One aspartate stood apart at this site, the only loop residue on a surface otherwise built from helices. It belonged to a bacterial protein containing an outer membrane lipoprotein BamD-like domain, and the binder was an antibody Fv.

Target sequence: MEGYLSKKEFRAFLEMGLARVAFMNKKWADAEQIYTRVVERYPDTSAAPEALYWRAVSHYKATNDHTVLGEVAEEFKQKYQDNIWAEKASVWGH

Starting heavy and light chains: VH: EVQLVESGGGLVQPGGSLRLSCAASGFTFSSYYMHWVRQAPGKGLEWVAYIRTSFGRTSYADSVKGRFTISADTSKNTAYLQMNSLRAEDTAVYYCARLRGTSSYVRTFAYWGQGTLVTVSS VL: DIQMTQSPSSLSASVGDRVTITCRASQSNYTEVAWYQQKPGKAPKLLIYSVDILQSGVPSRFSGSGSGTDFTLTISSLQPEDFATYYCQQGYGNTYTFGQGTKVEIK

Folding the sequences together gives this model.
Amino acid sequence: MEGYLSKKEFRAFLEMGLARVAFMNKKWADAEQIYTRVVERYPDTSAAPEALYWRAVSHYKATNDHTVLGEVAEEFKQKYQDNIWAEKASVWGH
Amino acid sequence: EVQLVESGGGLVQPGGSLRLSCAASGFTFSSYYMHWVRQAPGKGLEWVAYIRTSFGRTSYADSVKGRFTISADTSKNTAYLQMNSLRAEDTAVYYCARLRGTSSYVRTFAYWGQGTLVTVSS
Amino acid sequence: DIQMTQSPSSLSASVGDRVTITCRASQSNYTEVAWYQQKPGKAPKLLIYSVDILQSGVPSRFSGSGSGTDFTLTISSLQPEDFATYYCQQGYGNTYTFGQGTKVEIK
């Protein structure tokens, strides 16, 4: 059981590193897709709140769709509420 | 039950115009993206356009930009594809499709209509 | 846009055979790949999303795998009802791209 949780946390950690490299290279759509994979496949890992945040930022940079920033701020009001990434996203909220 | 029903296909001359409709039911239409995907006879699938129904945000394939306009009427639960300056290569069955979920990050088509045939011929 | 290239374009196989269809993206990406089945005269049906997640109601003989640029749909034991054309698909940025399709014929 512990090994399974460590396996998911490790896989999520690796995906976050790949997403970060894509983001730093300004491959916004690539970064968004990797962060999406973390949010969808590893929602219970410590990486998921950070991935949720950077997915929205990546999507905005890839598409100019600013509405996703407000959407993620609202999503953080409903989950991951005591997380630093919720606080960071709150600047886009009302 | 999710249902998508296309209509408005037919025969049209090159340079002509046609408007397709996609009547949707069984879900909250204003929460979803609506898409058009086409398939030329004997050929593969080609994505055409999407609209975020509540905000009107759109995207188009390069092959149709400037000629096709996607729109939505949330009061009628209907998406539209206005096709102008039609060409022979636009001949296809046109499907409307809905994504698996409401998120702008979901890019997978879980629901499809039956399709409507558009034939562009001189 | 990222182009998706499927192989083979067509294949013939017997009931019970293991069938593998490959889809290659034109550049390395971390994109979710979906697979669809289409029978003549019908709309496509979603089989696999997010590379390897089976859509509800799809038989377990279908599976997906892959990473980077190379993705695979596998039918572990081909059935008569699996005679169809198969498409891979992905979205990138604001656009969507399908593979050209693979026609599976049963001998």

All structures and binding effects here came from computation, not measurement. Numbering runs sequentially along each chain, not by an antibody scheme. Binder residues are marked heavy or light, and unmarked ones, such as that aspartate, D65, are the target's. Each step edited the template, the best design so far.

## Step 1: Heavy 57

Heavy R57->Y, in CDR-H2, replaced an arginine that lay against D65 and formed a salt bridge with it. Predicted affinity stood above the template's, and the edit was carried forward.

The tyrosine packed against N64 and D65 and hydrogen-bonded to H66. As the pose shifted, heavy R52 took over the bridge to D65, so the binder probably gained an aromatic contact without sacrificing the charge pair.

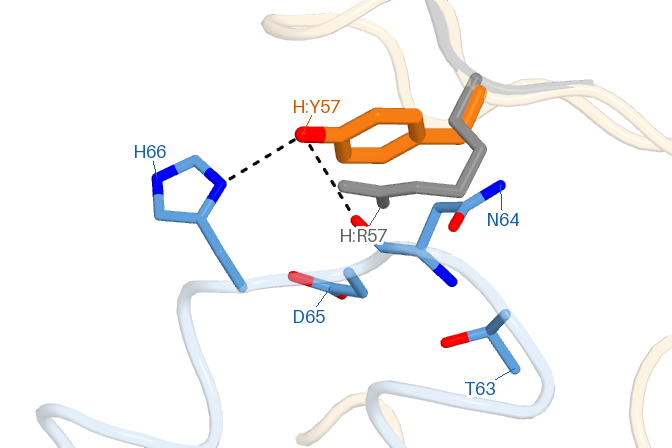
Heavy R57->Y beside T63, N64, D65 and H66, with the old side chain gray, the new one orange and target residues blue. Throughout, dashed lines are the polar contacts of just the one model drawn; only those that persist from model to model count as bonds in the text.

## Step 2: Light 31

Light T31->D put an acid in CDR-L1, where the threonine had no steady contact. In the model, it appeared to impair binding severely, and the template stayed.

No reliable pose emerged, so contacts could not explain the result. One possibility was that an acid next to light E32 concentrated too much negative charge near E40.

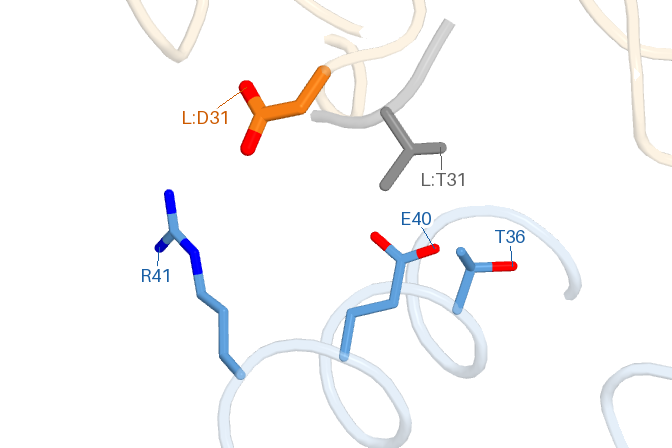
Light T31->D laid onto the template's pose, near T36, E40 and R41.

## Step 3: Heavy 104 and light 92

Heavy S104->K, in CDR-H3, came with light Y92->R, in CDR-L3. The serine had packed and hydrogen-bonded with H59, while the tyrosine had covered A29, D30 and Q33 and hydrogen-bonded to D30. The pair was predicted to favor complex formation and joined the template.

Heavy K104 kept a hydrogen bond to H59, formed a salt bridge with D65 and lay against V68. Light R92 rested on A29 and paired with D30. The pose shifted, bringing heavy Y33 and heavy Y57 to E71. Placing bases opposite acids plausibly helped, though neither edit could be credited alone.

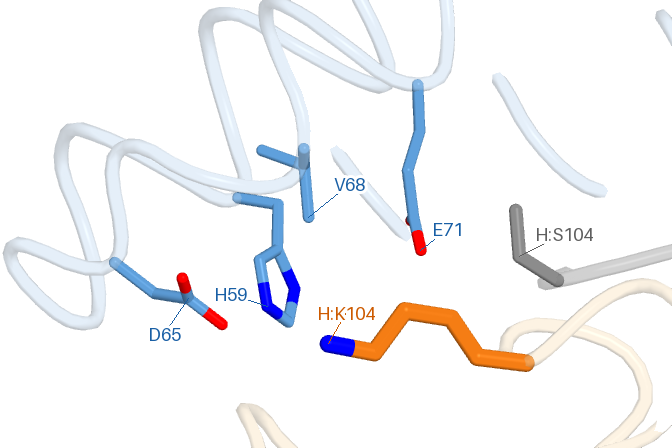
Heavy S104->K with H59, D65, V68 and E71.

## Step 4: Heavy 103 and light 93

Next came heavy S103->Y and light G93->E. The serine had only grazed R55, and the glycine H59 and T63. Together the edits badly hurt predicted binding and were dropped.

The variant had no dependable pose, leaving the cause uncertain. Glycine permits backbone shapes that other residues resist, so replacing it may have distorted CDR-L3.

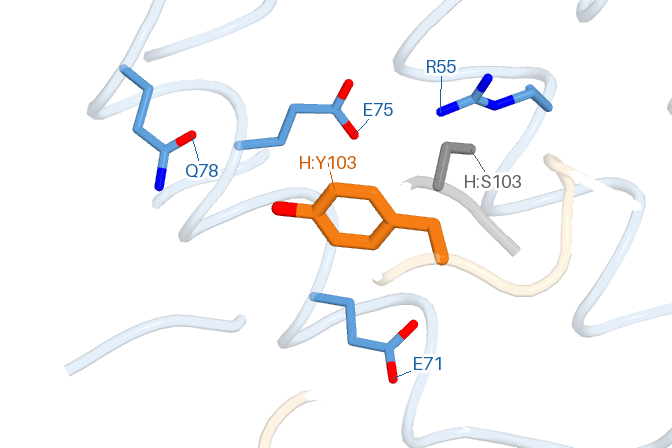
Heavy S103->Y near R55, E71, E75 and Q78.

## Step 5: Light 31 and 32

Light T31->D returned, with light E32->Q. The threonine now made a backbone hydrogen bond to Q33, and the glutamate sat close to the like-charged E40. Computed affinity rose above the template's, and both edits were kept.

Light D31 formed salt bridges with R37 and R41, and light Q32 hydrogen-bonded to Q33. In effect, the loop's negative charge moved from an acidic neighbor to basic ones. Removing the glutamate may explain the contrast with step 2, although the template had also changed since then.

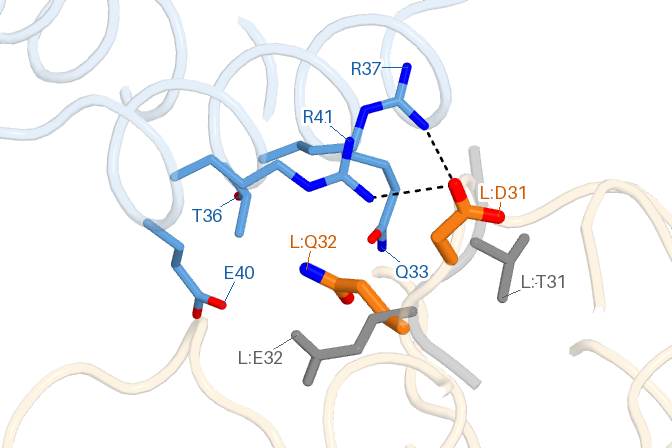
Light T31->D and light E32->Q among Q33, R37, E40 and R41.

## Step 6: Heavy 57 and light 91

Heavy Y57->H changed a ring resting on T67 and E71, and light G91->A changed a residue whose backbone hydrogen-bonded to Q33. Modeled together, they appeared to weaken binding greatly and were discarded.

The histidine reached T67 but not E71, and heavy K104 left V68. The alanine preserved the backbone bond. The smaller ring may have covered too little, though strain from the added methyl was also possible.

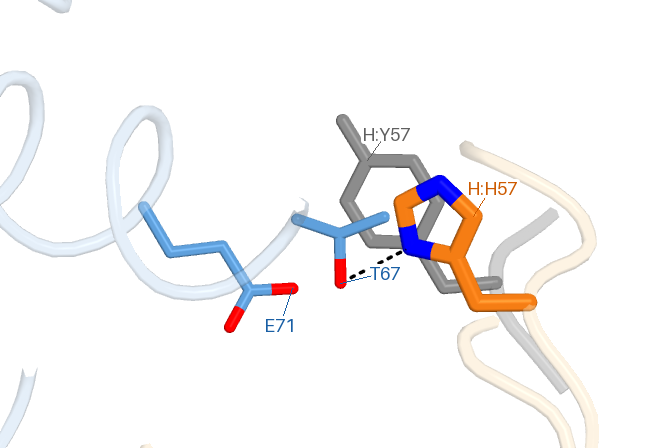
Heavy Y57->H beside T67 and E71.

## Step 7: Heavy 103 and 104

Heavy S103->Y was paired with heavy K104->Y. The serine had skimmed R55, while the lysine had engaged H59, D65 and V68. The edits likely disfavored complex formation, by the prediction, and the template held.

Heavy Y103 packed on E75. Heavy Y104 contacted R55, H59 and V68 and hydrogen-bonded to the A56 backbone. This extra packing apparently could not repay the lost lysine salt bridge to D65 and the loosened hold on E71.

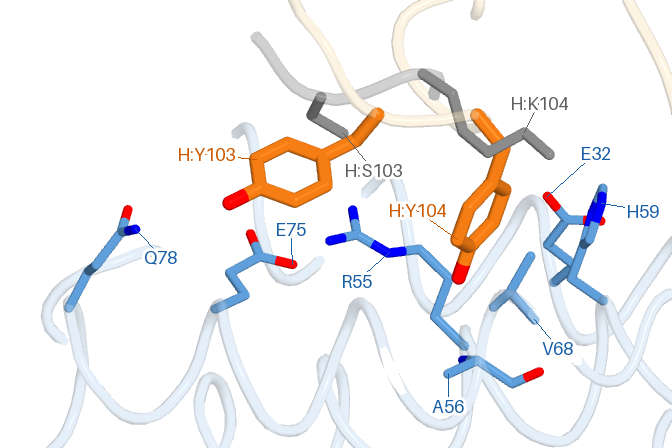
Heavy S103->Y and heavy K104->Y with R55, A56, H59, V68 and E75.

## Step 8: Heavy 105 and 107

Consider heavy Y105->I with heavy R107->L. The tyrosine had lain across E32, R55 and H59, and the arginine had formed a salt bridge with E32. The combination hurt modeled binding and was set aside.

The isoleucine retained those packing partners and added V68, but the leucine found no lasting contact. The pose shifted, and heavy R52 lost a salt bridge to E71. Forfeiting charge pairs was a plausible cause.

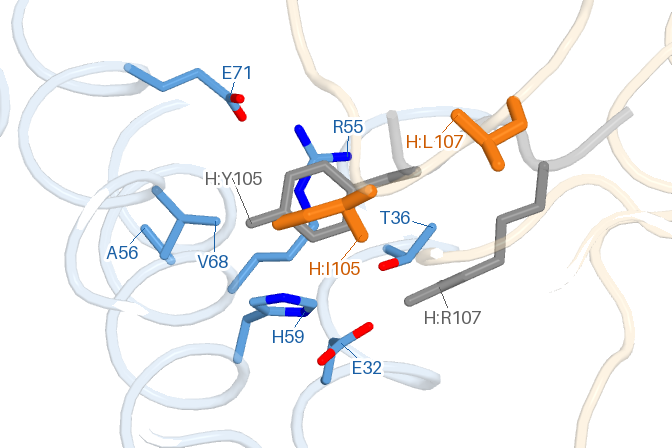
Heavy Y105->I and heavy R107->L with E32, R55, H59 and V68.

## Step 9: Heavy 57 and light 30

Heavy Y57->F removed the hydroxyl from the ring on T67 and E71. Light Y30->Q replaced a ring spanning D30, Q33, I34 and R37. Predicted affinity fell far below the template's, so neither was kept.

The phenylalanine packed on D65 instead, and the glutamine merely brushed Q33. Losing a broad aromatic face along that helix was probably costly, but the heavy edit may have contributed too.

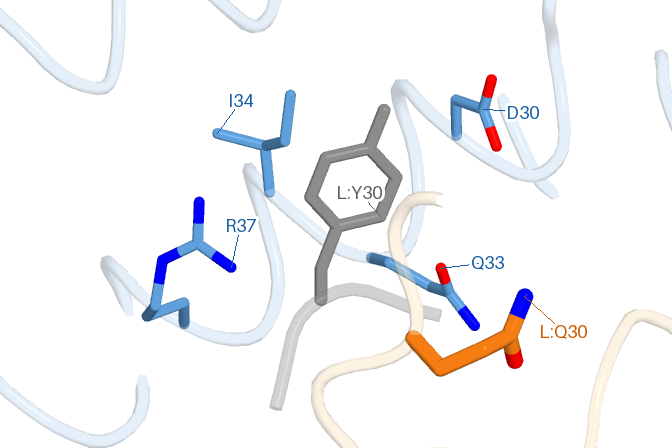
Light Y30->Q beside D30, Q33, I34 and R37.

## Step 10: Heavy 105 and light 29

Heavy Y105->F altered the ring on E32, R55 and H59, while light N29->I replaced an amide that packed and hydrogen-bonded with Q33. The modeled pair appeared to impair binding sharply and went no further.

The phenylalanine kept its partners and added V68. The isoleucine, whose side chain cannot hydrogen-bond, hardly met Q33, and light G91 lost its bond there too. That suggested the light edit mattered, without clearing the heavy one.

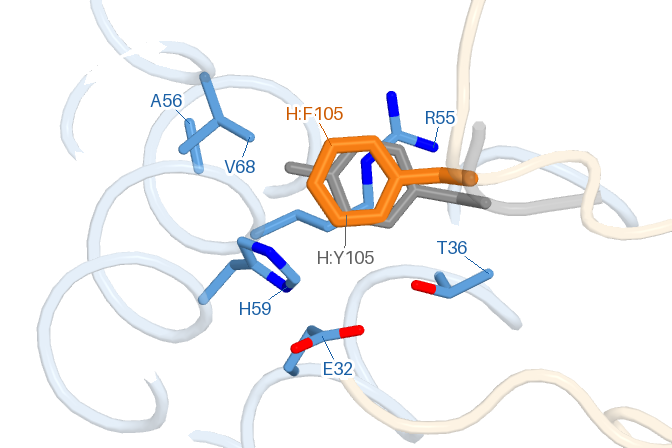
Heavy Y105->F with E32, R55, H59 and V68.

## Step 11: Light 29

Light N29->Q lengthened the amide against Q33 by one methylene. It was predicted to disfavor complex formation, and the asparagine stayed.

The glutamine still hydrogen-bonded to Q33 but no longer packed there, and a backbone bond to Q33 passed from light G91 to light Y30. This lone edit suggested that length mattered as well as polarity.

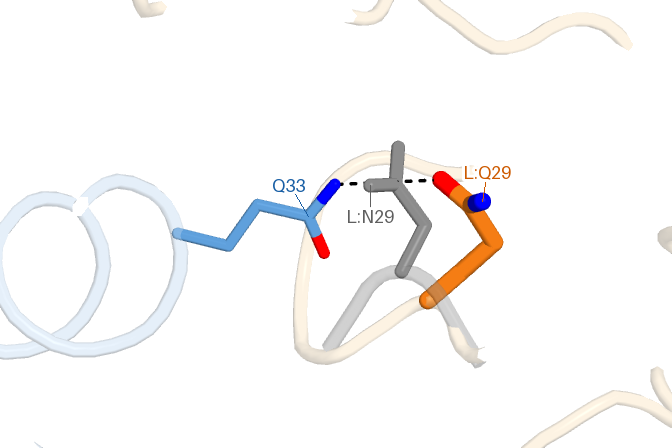
Light N29->Q beside Q33.

## Step 12: Heavy 33 and light 31

Now take heavy Y33->R, in CDR-H1, with light D31->N. The tyrosine had hydrogen-bonded to E71, and the aspartate had bridged R37 and R41. Predicted binding suffered heavily, and the template remained.

No trustworthy pose was found, so any explanation was tentative. A neutral amide could not sustain the salt bridges, and the new arginine may have been repelled by heavy R52.

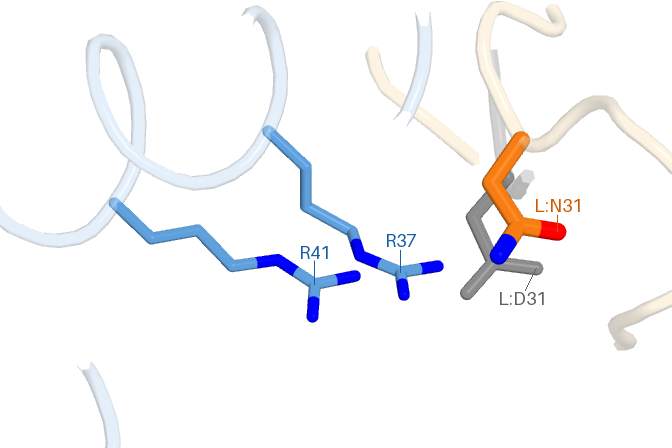
Light D31->N laid onto the template's pose, near R37 and R41.

## Step 13: Heavy 103 and 107

Heavy S103->E changed the serine at the edge of R55, and heavy R107->L again replaced the partner of E32. Computed affinity stood well below the template's, and both were dropped.

Neither new residue held a steady contact. The pose shifted, with heavy Y33 and heavy Y57 leaving E71. Making CDR-H3 more negative probably suited this acid-rich surface poorly.

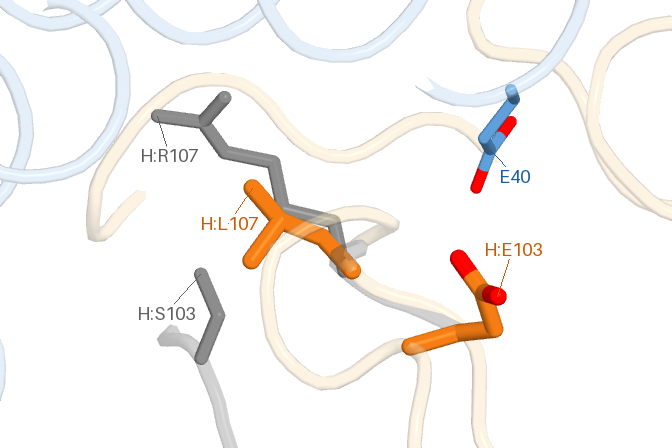
Heavy S103->E and heavy R107->L, with the target's E40.

## Step 14: Light 93 and 94

Light G93->H replaced a glycine in faint contact with E32, Q33, H59 and T63. Light N94->D replaced an amide hydrogen-bonded to H59 and D65. In the model they appeared to damage binding severely, leaving the template unchanged.

The histidine packed on A29, H59 and T63 and hydrogen-bonded to E32. The aspartate kept the bond to H59 but set its charge beside D65, and heavy K104 lost H59, D65 and V68. Repulsion, crowding or both likely outweighed the new contacts.

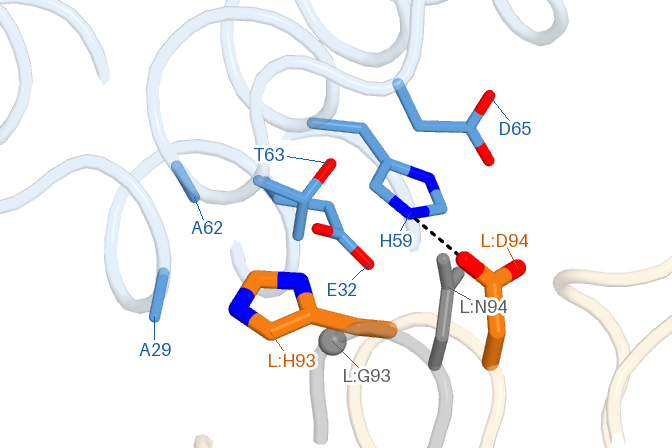
Light G93->H and light N94->D among A29, E32, H59, T63 and D65.

## Step 15: Heavy 107 and light 31

Heavy R107->K and light D31->E conserved the charges that paired with E32 and with R37 and R41, respectively. The prediction strongly disfavored complex formation, and neither was retained.

The salt bridges survived, and light E31 added packing on R37, while heavy K104 slipped off V68. These contacts did not explain so large a drop, though exact side-chain geometry may have mattered.

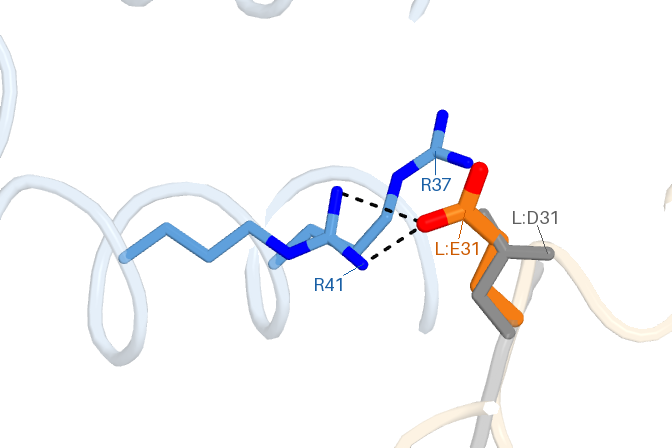
Light D31->E with R37 and R41.

## Step 16: Heavy 107 and light 93

Here the edits were heavy R107->Q, at the salt bridge to E32, and light G93->A, where the glycine skirted E32, Q33, H59 and T63. They hurt predicted binding greatly and were not adopted.

The glutamine scarcely reached E32, and the alanine only grazed T63. Light Y30 lost R37, and light G91 lost Q33. The missing charge and a less flexible CDR-L3 were both plausible causes.

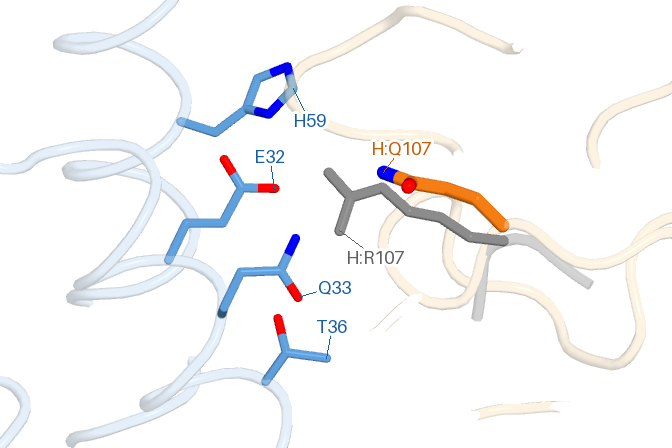
Heavy R107->Q near E32, Q33, T36 and H59.

## What the target favored

The best design came from step 5, carrying heavy R57->Y and S104->K and light T31->D, E32->Q and Y92->R. It had a confidently modeled interface and was predicted to bind far better than the start.

Final heavy and light chains: VH: EVQLVESGGGLVQPGGSLRLSCAASGFTFSSYYMHWVRQAPGKGLEWVAYIRTSFGYTSYADSVKGRFTISADTSKNTAYLQMNSLRAEDTAVYYCARLRGTSKYVRTFAYWGQGTLVTVSS VL: DIQMTQSPSSLSASVGDRVTITCRASQSNYDQVAWYQQKPGKAPKLLIYSVDILQSGVPSRFSGSGSGTDFTLTISSLQPEDFATYYCQQGRGNTYTFGQGTKVEIK

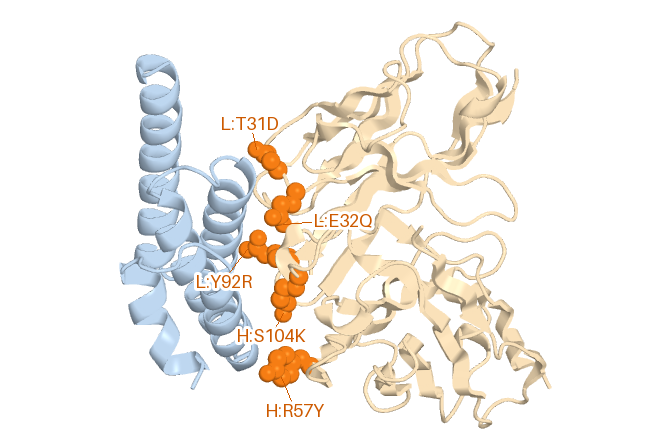
The final complex, with the target pale blue, the binder pale orange and side chains that differ from the start as orange spheres.

The predictions favored matching charge patch by patch. Bases faced the acids: light R92 at D30, heavy R107 at E32, heavy R100 at E40, heavy K104 at D65 and heavy R52 at E71. Light D31 answered R37 and R41. Neutral amides suited the spaces between, with light N29 and light Q32 at Q33, and light N94 at H59 and D65.

Tyrosines supplied much of the packing: light Y30 along D30 to R37, heavy Y105 over E32, R55 and H59, and heavy Y57 on T67 and E71, where heavy Y33 added a hydrogen bond.

The predictions argued against acids near E40 or D65, against giving up salt bridges for bulk, and against replacing light G91, light G93 or heavy S103, although most of that evidence came from paired edits. Even conservative swaps fared poorly, so the modeled site favored side chains of matching length and shape as well as charge.